The target is a rubrerythrin diiron-binding domain-containing protein from Anaerobacillus.

Target sequence: MYYQNYFLRGTTSQDISILLTLIIEVVRHEAITELTFDYLKVIAQDQRDEKLLQSMLEDEREHFNELKKIYFSLTGKKAEGDPPQFEIPESYIAGIEGLYFQKLEILSIYKKMRNLSPYVYIRELVADFIHDELRHLTMLNHILINNCLKDRTFALYPSPIYQHDLFS

Starting minibinder sequence: NEKKEEKEELKEEVEEQLKYLEELVKKSGNPEVKKQLDFAKKLLKMAEDKDDKDDYGNVIKLLKIVKKKLSYLIEYAEREQ

Computed backbone of the complex, before any changes:
């Protein structure tokens, strides 16, 4: 009873309007997100990087699809994005860094959605999206670290003569 | 040879999309769509450079990116009329 009254008091038409605006703000990035991941996968020279990037893209597709479903259920209208403003990044690393900062911005938007939504199912869904984006940031940092190590300035794998099992 | 045939089919599709999108941009005059069309041509140039090296796998991947970008731009330009 007490919990129900608090929850019902939080729903206004203004709250729904703001939620819809935030959904569109995310969905407008769909085309550039798809193109960015596709391009970075093409120029990645490490198969592990390709697999990580593909996994992130699959999560992003799910996020866009779910947000579009919410938007349609509330408005009866299709959520549509902007024309893709995709430019070729200066390098693979520059592209990975650009994606990292884009995800920081998207996290900020998801946090607002979670705080504003009066619907439990939307708050739970967006919390999952926030978790995915945080996981993606960790994966992007891993890609950056691996590319620094490939620069051979800091070789981490010694010759077989230093392996522990050879002297045990 | 299946890769070469797939590449040639993608090239034809991209050229048809480019021609159609250029007509749409000419009618609308939208400078942002024109800018994005020019970026799509830069991607196509990258694919053509790899084609000269017989790297069909990467050429196909780049052509698919160009096709996807042009498809988004065409959809947007058609909405503007």
């Amino acid at each position: 009873m007490y919990y129900q009254n608090y929850f019902l008091r939080g729903t206004t038409s203004q709250d729904i309007s703001i939620l819809l605006t935030l959904i569109i703000e995310v969905v407008r990035h769909e085309a550039i997100t798809e193109l960015t991941f596709d391009y970075l996968k093409v120029i990645a020279q490490d198969q592990r990087d390709e697999k990580l990037l593909q996994s992130m893209l699959e999560d992003e597709r799910e996020h866009f699809n779910e947000l579009k479903k919410i938007y349609f259920s509330l408005t009866g209208k299709k959520a549509e994005g902007d024309p893709p403003q995709f430019e070729i990044p200066e390098s693979y690393i520059a592209g990975i860094e650009g994606l990292y900062f884009q995800k920081l911005e998207i996290l900020s938007i998801y946090k607002k959605m979670r705080n504003l939504s009066p619907y439990v199912y939307i708050r739970e869904l967006v919390a999952d999206f926030i978790h995915d984006e945080l996981r993606h940031l960790t994966m992007l940092n891993h890609i950056l670290i691996n590319n620094c190590l490939k620069d051979r300035t800091f070789a981490l794998y010694p010759s077989p003569i230093y392996q522990h099992d050879l002297f045990s | 040879n299946e890769k070469k045939e797939e590449k040639e089919e993608l090239k034809e599709e991209v050229e048809e999309q480019l021609k159609y999108l250029e007509e749409l941009v000419k009618k609308s005059g939208n400078p942002e769509v024109k800018k994005q069309l020019d970026f799509a041509k830069k991607l196509l140039k990258m694919a053509e450079d790899k084609d000269d090296k017989d790297d069909y796998g990467n050429v196909i991947k780049l052509l698919k990116i160009v096709k996807k970008k042009l498809s988004y731009l065409i959809e947007y330009a058609e909405r503007e009329q």

Every structure and every change in binding described here comes from prediction, not from measurement.

## Position 46

Does M46->I strengthen binding, weaken it or leave it alone? It is predicted to be neutral. In the binder's second helix, M46 rests against target Y39 and I88, whereas the shorter isoleucine only grazes I88. The reach of methionine therefore seems dispensable. The starting design remains the incumbent, the best design so far, on which the next variant is built.

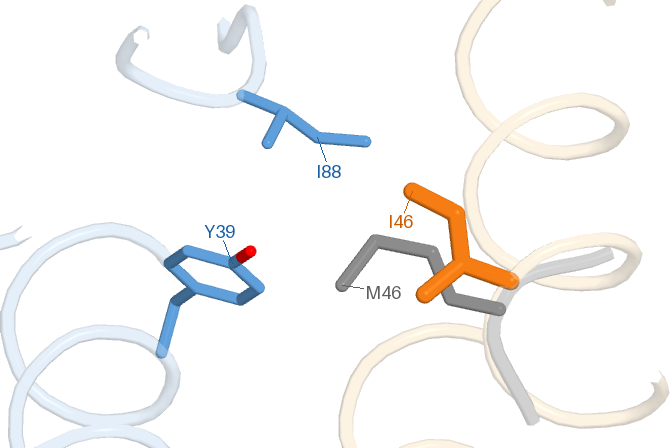
M46->I is shown with the old side chain in gray, the new one in orange, and target Y39 and I88 in blue. These views use one predicted model apiece and draw its polar contacts as dashes; the discussion ignores those that don't recur across predictions.

## Positions 39 and 79

Is F39->M + R79->K at least as good as the incumbent? Yes, it matches it in predicted binding. Methionine keeps the phenylalanine's contact with target E87 and adds I88. Lysine preserves the salt bridge to target E80 but gives up arginine's packing there, while binder K35 gains a salt bridge to target E87. These exchanges bring no net benefit, and neither replacement is kept.

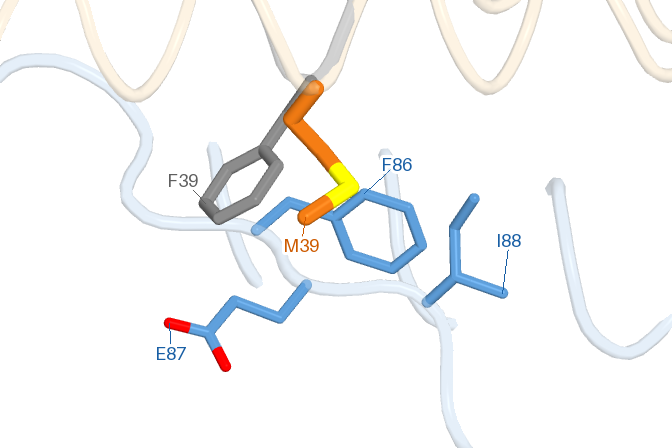
F39->M is shown beside target F86, E87 and I88.

## Position 68

Suppose K68->D is introduced: is binding predicted to drop? Yes, sharply. K68, in the binder's third helix, forms salt bridges with target E34 and D38 and leans on L35, although the target's positive R61 is nearby. The variant cannot be placed on the target with confidence, so its contacts are unknown. A likely explanation is that aspartate turns attraction to the acidic pair into repulsion. K68 stays.

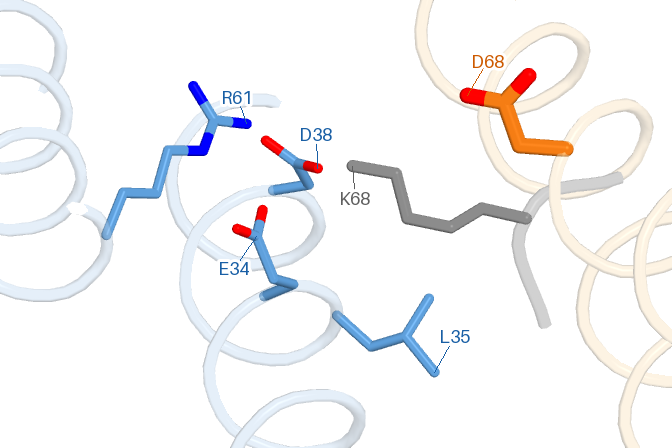
K68->D is shown with target E34, L35, D38 and R61.

## Position 72

Would you class Y72->W as affinity-enhancing, affinity-reducing or neutral? It is predicted to be strongly enhancing. Tyrosine touches target A31 and P84, and tryptophan holds both while extending to E34 and L35. Its larger ring appears to fill more of the space between the target's helix and loop. Binder K69 also gains a hydrogen bond to the backbone of target F86. This variant becomes the incumbent.

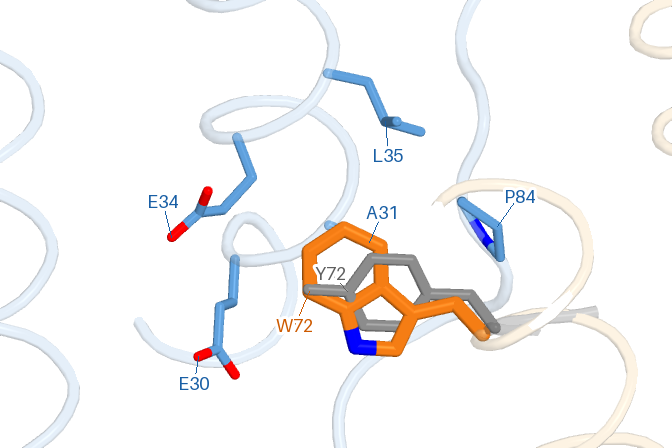
Y72->W is shown among target E30, A31, E34, L35 and P84.

## Position 69

Does K69->R clear the bar set by the incumbent? No, its predicted binding falls far short. Binder K69 lies against target L35 and P84 and hydrogen-bonds to the backbone of P84 and F86. With arginine, no reliable bound arrangement emerges. Since the charge is unchanged, the trouble may be fitting a bulkier end group into this space. The replacement is dropped.

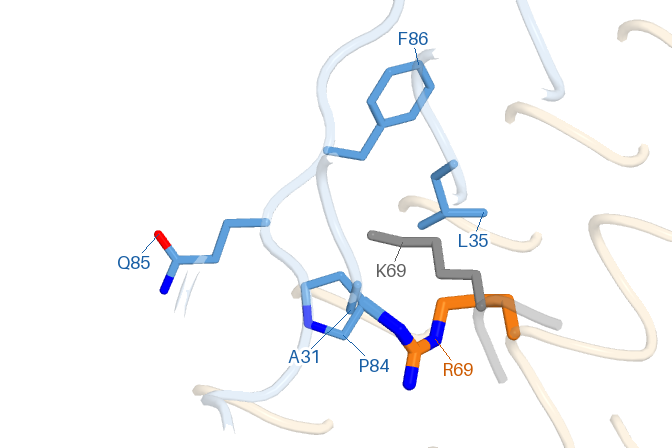
K69->R is shown with target A31, L35, P84, Q85 and F86.

## Positions 39 and 58

With F39->I + N58->K in place, should binding fall? No, it is predicted to rise. Binder residue 39 shifts from target E87 to I88, plausibly a better partner for a hydrophobic side chain. Residue 58 only brushes target V42 before and after.

Elsewhere, binder E32 and Y76 settle against target Q85 and D82 respectively, binder K35 forms a salt bridge with target E87, and binder K69 loses its hydrogen bond to target F86. Neither replacement can be credited alone, and both enter the incumbent.

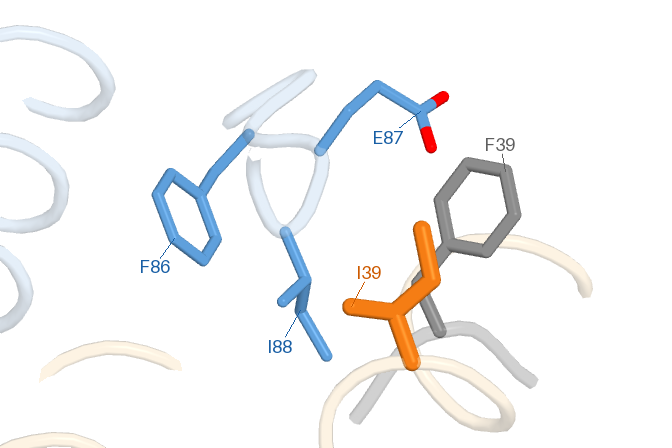
F39->I is shown beside target F86, E87 and I88.

## Position 65

Is I65->V helpful, harmful or neutral? It is predicted to reduce affinity. Binder I65 sits against D38 and Y39 on the target's helix, while valine, one carbon smaller, reaches only D38. Losing the aromatic neighbor probably costs more than is recovered by a new salt bridge between binder K61 and target E50. The incumbent keeps I65.

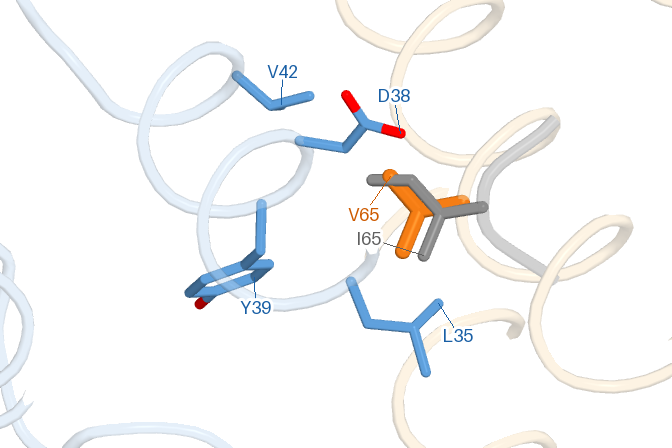
I65->V is shown with target L35, D38, Y39 and V42.

## Positions 9 and 44

Can E9->R + L44->F keep up with the incumbent? No, it is predicted to bind less well. Neither position, in the binder's first and second helices respectively, has a lasting contact with the target before or after. The contacts do not explain this loss, and the pair is discarded.

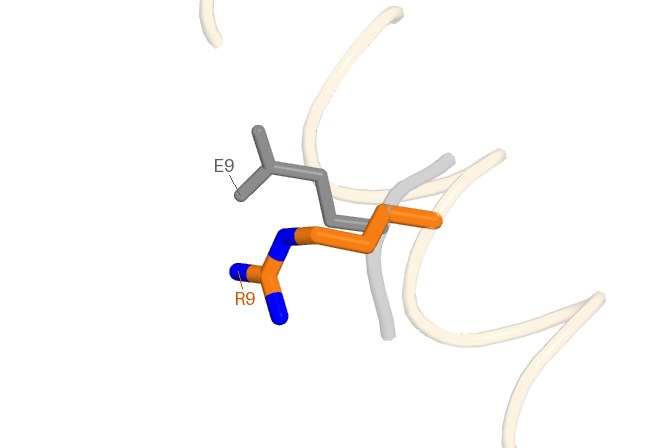
E9->R is shown with no target residue near enough to draw.

## Positions 26, 57 and 69

Assume K26->A + G57->E + K69->L is introduced: is binding expected to weaken? No, it is expected to strengthen. Binder positions 26 and 57 make no steady contact with the target in either form. At 69, leucine keeps the contact with target L35 and trades a hydrogen bond to the backbone of P84 for packing against that residue. A nonpolar side chain plausibly suits these nonpolar neighbors, though its contribution is not isolated.

Target F86 also gains contact with binder Q36 and I39 while losing binder L43, and binder E32 eases away from target Q85. All three replacements pass into the new incumbent.

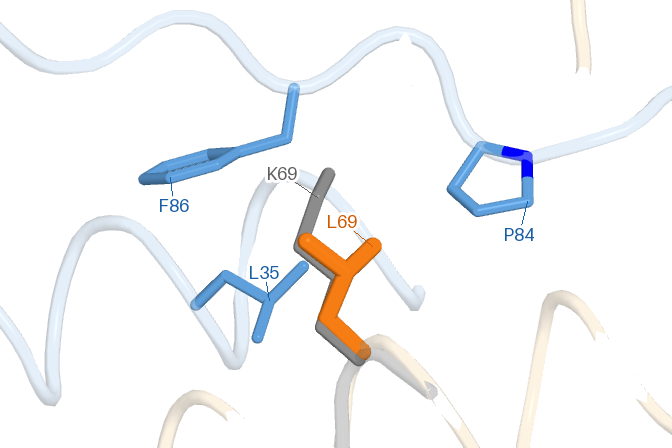
K69->L is shown with target L35, P84 and F86.

## Positions 36, 39 and 69

Does Q36->T + I39->M + L69->V raise affinity, lower it or leave it level? It lowers predicted affinity greatly. Binder Q36 lies along target P84, Q85 and F86 and hydrogen-bonds to the F86 backbone. The shorter threonine touches and bonds to P84 alone. Methionine adds target E87 to the existing F86 and I88 contacts, while valine keeps target L35 but loses P84.

Binder W72 and L73 also lose target E30 and P84 respectively. A looser hold on the target's loop is a likely cause, but no single replacement can be blamed, and none is kept.

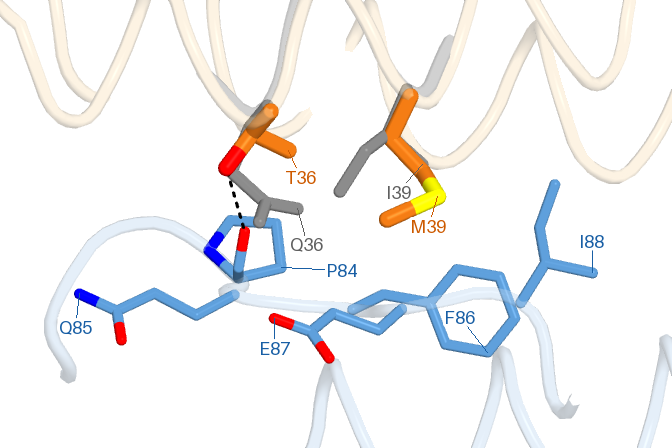
Q36->T + I39->M is shown along target P84, Q85, F86, E87 and I88.

## Position 71

Does S71->G measure up to the incumbent? Yes, predicted binding is about equal. Neither residue engages the target steadily from this spot in the binder's third helix. Glycine often destabilizes helices, but no clear penalty appears here. With nothing gained, S71 stays.

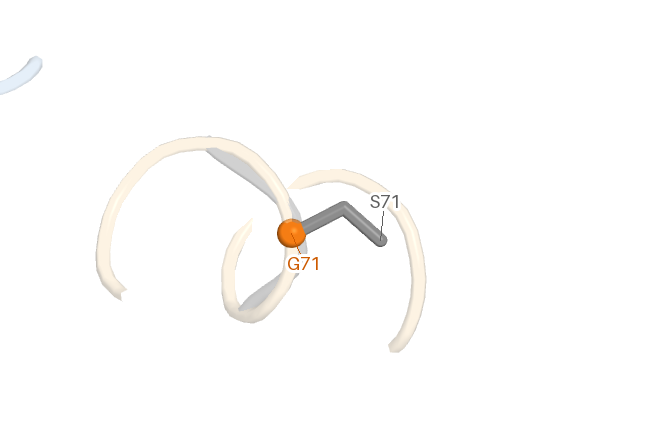
S71->G is shown without target residues, as none lies close enough.

## Positions 36 and 75

If Q36->H + E75->T is introduced, is binding predicted to drop? Yes, it is. Histidine still lies against target P84 and Q85, but it loses F86 and bonds to the P84 backbone instead. Threonine at 75 removes a salt bridge to target K78, and binder W72 and Y76 lose target E30 and D82 respectively. Either replacement could account for the decline, and the incumbent stands.

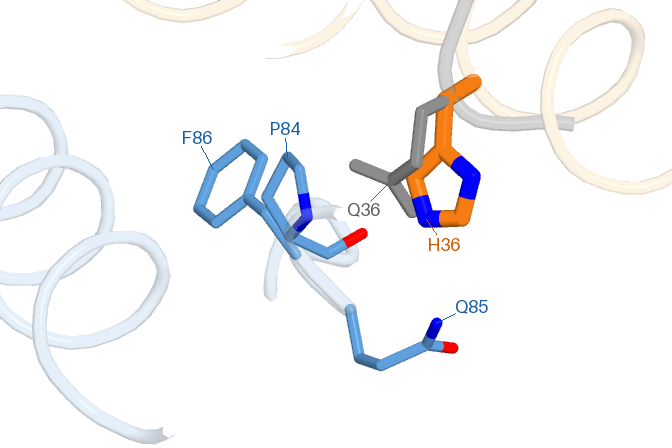
Q36->H is shown beside target P84, Q85 and F86.

## Position 79

Is R79->L a gain, a loss or neither? Neither, by prediction. Binder R79 rests on target E80, forms a salt bridge with it and hydrogen-bonds to the backbone of G81. Leucine merely skims E80. These polar interactions near the binder's end may be worth little because water competes for them. R79 is retained.

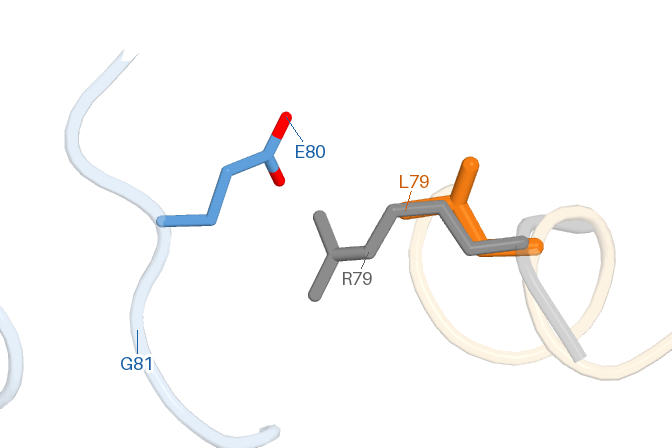
R79->L is shown with target E80 and G81.

## Position 42

Does K42->R hold its own against the incumbent? Yes, the two are level in computed binding. Both side chains lean on target I88, a contact that either one's hydrocarbon stem can presumably supply. Binder W72 loses touch with target E30 at no evident cost. The incumbent is unchanged.

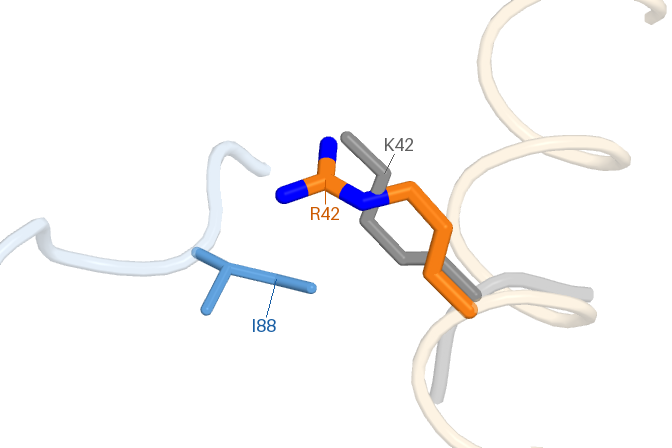
K42->R is shown next to target I88.

## Positions 36 and 76

Would Q36->T + Y76->V make binding fall? Yes, a large fall is predicted. Threonine gives up target Q85 and F86, including the backbone hydrogen bond, and scarcely reaches P84. Valine loses the tyrosine's contacts with target D82 and P83. Shortening both side chains probably loosens the hold on this loop, though their shares cannot be separated.

The losses spread: binder K42 and L62 part from target I88 and Y39 respectively, and binder K68 loses its salt bridge to target E34. The variant is set aside.

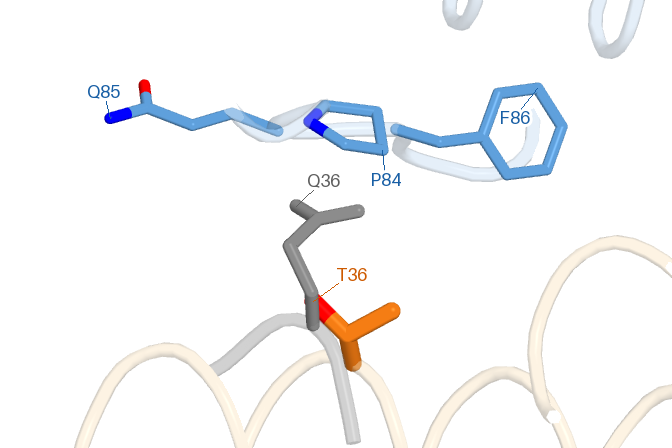
Q36->T is shown beside target P84, Q85 and F86.

## Positions 32, 36 and 79

Is E32->T + Q36->F + R79->K enhancing, reducing or neutral? It is predicted to reduce affinity strongly. Threonine loses a faint touch on target P83 and Q85, and lysine keeps only the salt bridge to target E80. Phenylalanine covers target P84 and Q85 but loses F86, and its side chain cannot supply glutamine's hydrogen bond. Binder L62, W72 and Y76 lose target Y39, E30 and D82 respectively.

Position 79 tolerates change in other variants, so suspicion falls mainly on position 36, without proof. The incumbent stays.

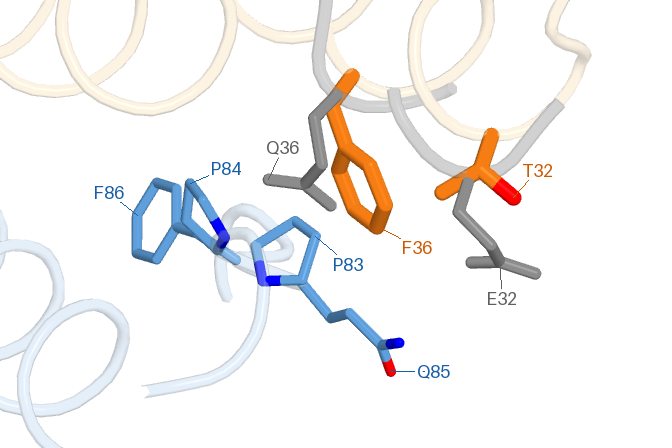
Q36->F + E32->T is shown with target P83, P84, Q85 and F86.

## Positions 42, 54 and 72

Does K42->E + D54->G + W72->F reach the incumbent's standard? Yes, it is predicted to match it. Binder residue 42 still touches target I88 despite the reversed charge, and residue 54, in a binder loop, has no steady contact either way. Phenylalanine retains target A31, E34 and P84 but loses E30 and L35, while binder M46 shifts from target Y39 to I88.

A smaller ring thus seems acceptable in this setting, although the other replacements could mask a cost. None is carried forward.

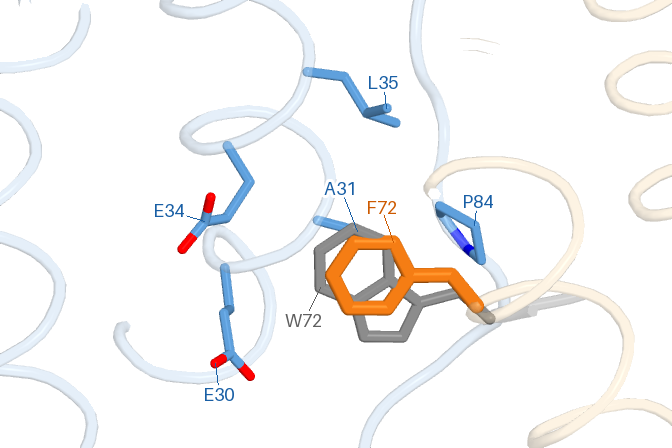
W72->F is shown among target E30, A31, E34, L35 and P84.

## What the target asks of a binder

The best design overall carries K26->A + F39->I + G57->E + N58->K + K69->L + Y72->W and is predicted to bind far better than the start, with a confidently modelled interface.

Final sequence: NEKKEEKEELKEEVEEQLKYLEELVAKSGNPEVKKQLDIAKKLLKMAEDKDDKDDYEKVIKLLKIVKKLLSWLIEYAEREQ

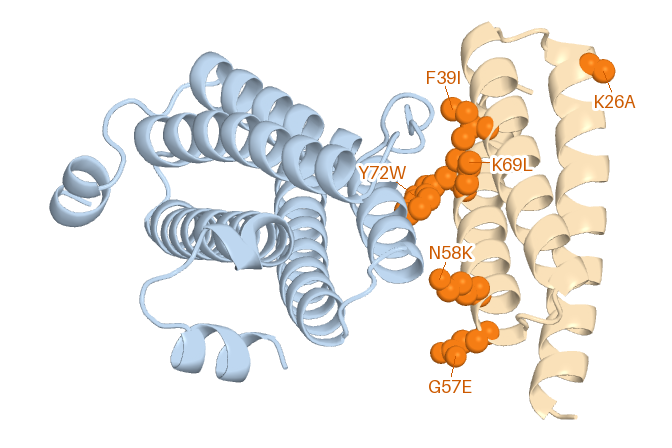
The whole final complex is shown with the target in pale blue, the binder in pale orange and the side chains that differ from the start as orange spheres.

Along the binder's third helix, the predictions favor isoleucine at 65 to reach target Y39, lysine at 68 to pair with target E34 and D38, and an aromatic ring at 72 spanning the target's helix and P84. Tryptophan there gives the only gain traced to a single replacement, though phenylalanine holds level in one combination. At 69, leucine against target L35 and P84 belongs to a favored set of replacements.

On the second helix, they favor glutamine at 36, bonded to the backbone of target F86. Every variant that replaces it fares worse, although each also carries other replacements. A hydrophobic residue at 39, such as isoleucine, suits target F86 and I88. Binder positions 42, 46, 71 and 79 tolerate the replacements tried.

The predictions argue against aspartate at 68, arginine at 69 and valine at 65. With less certainty, because the evidence comes from combinations, they also discourage shrinking binder L69 or Y76 to valine and giving up the salt bridge between binder E75 and target K78.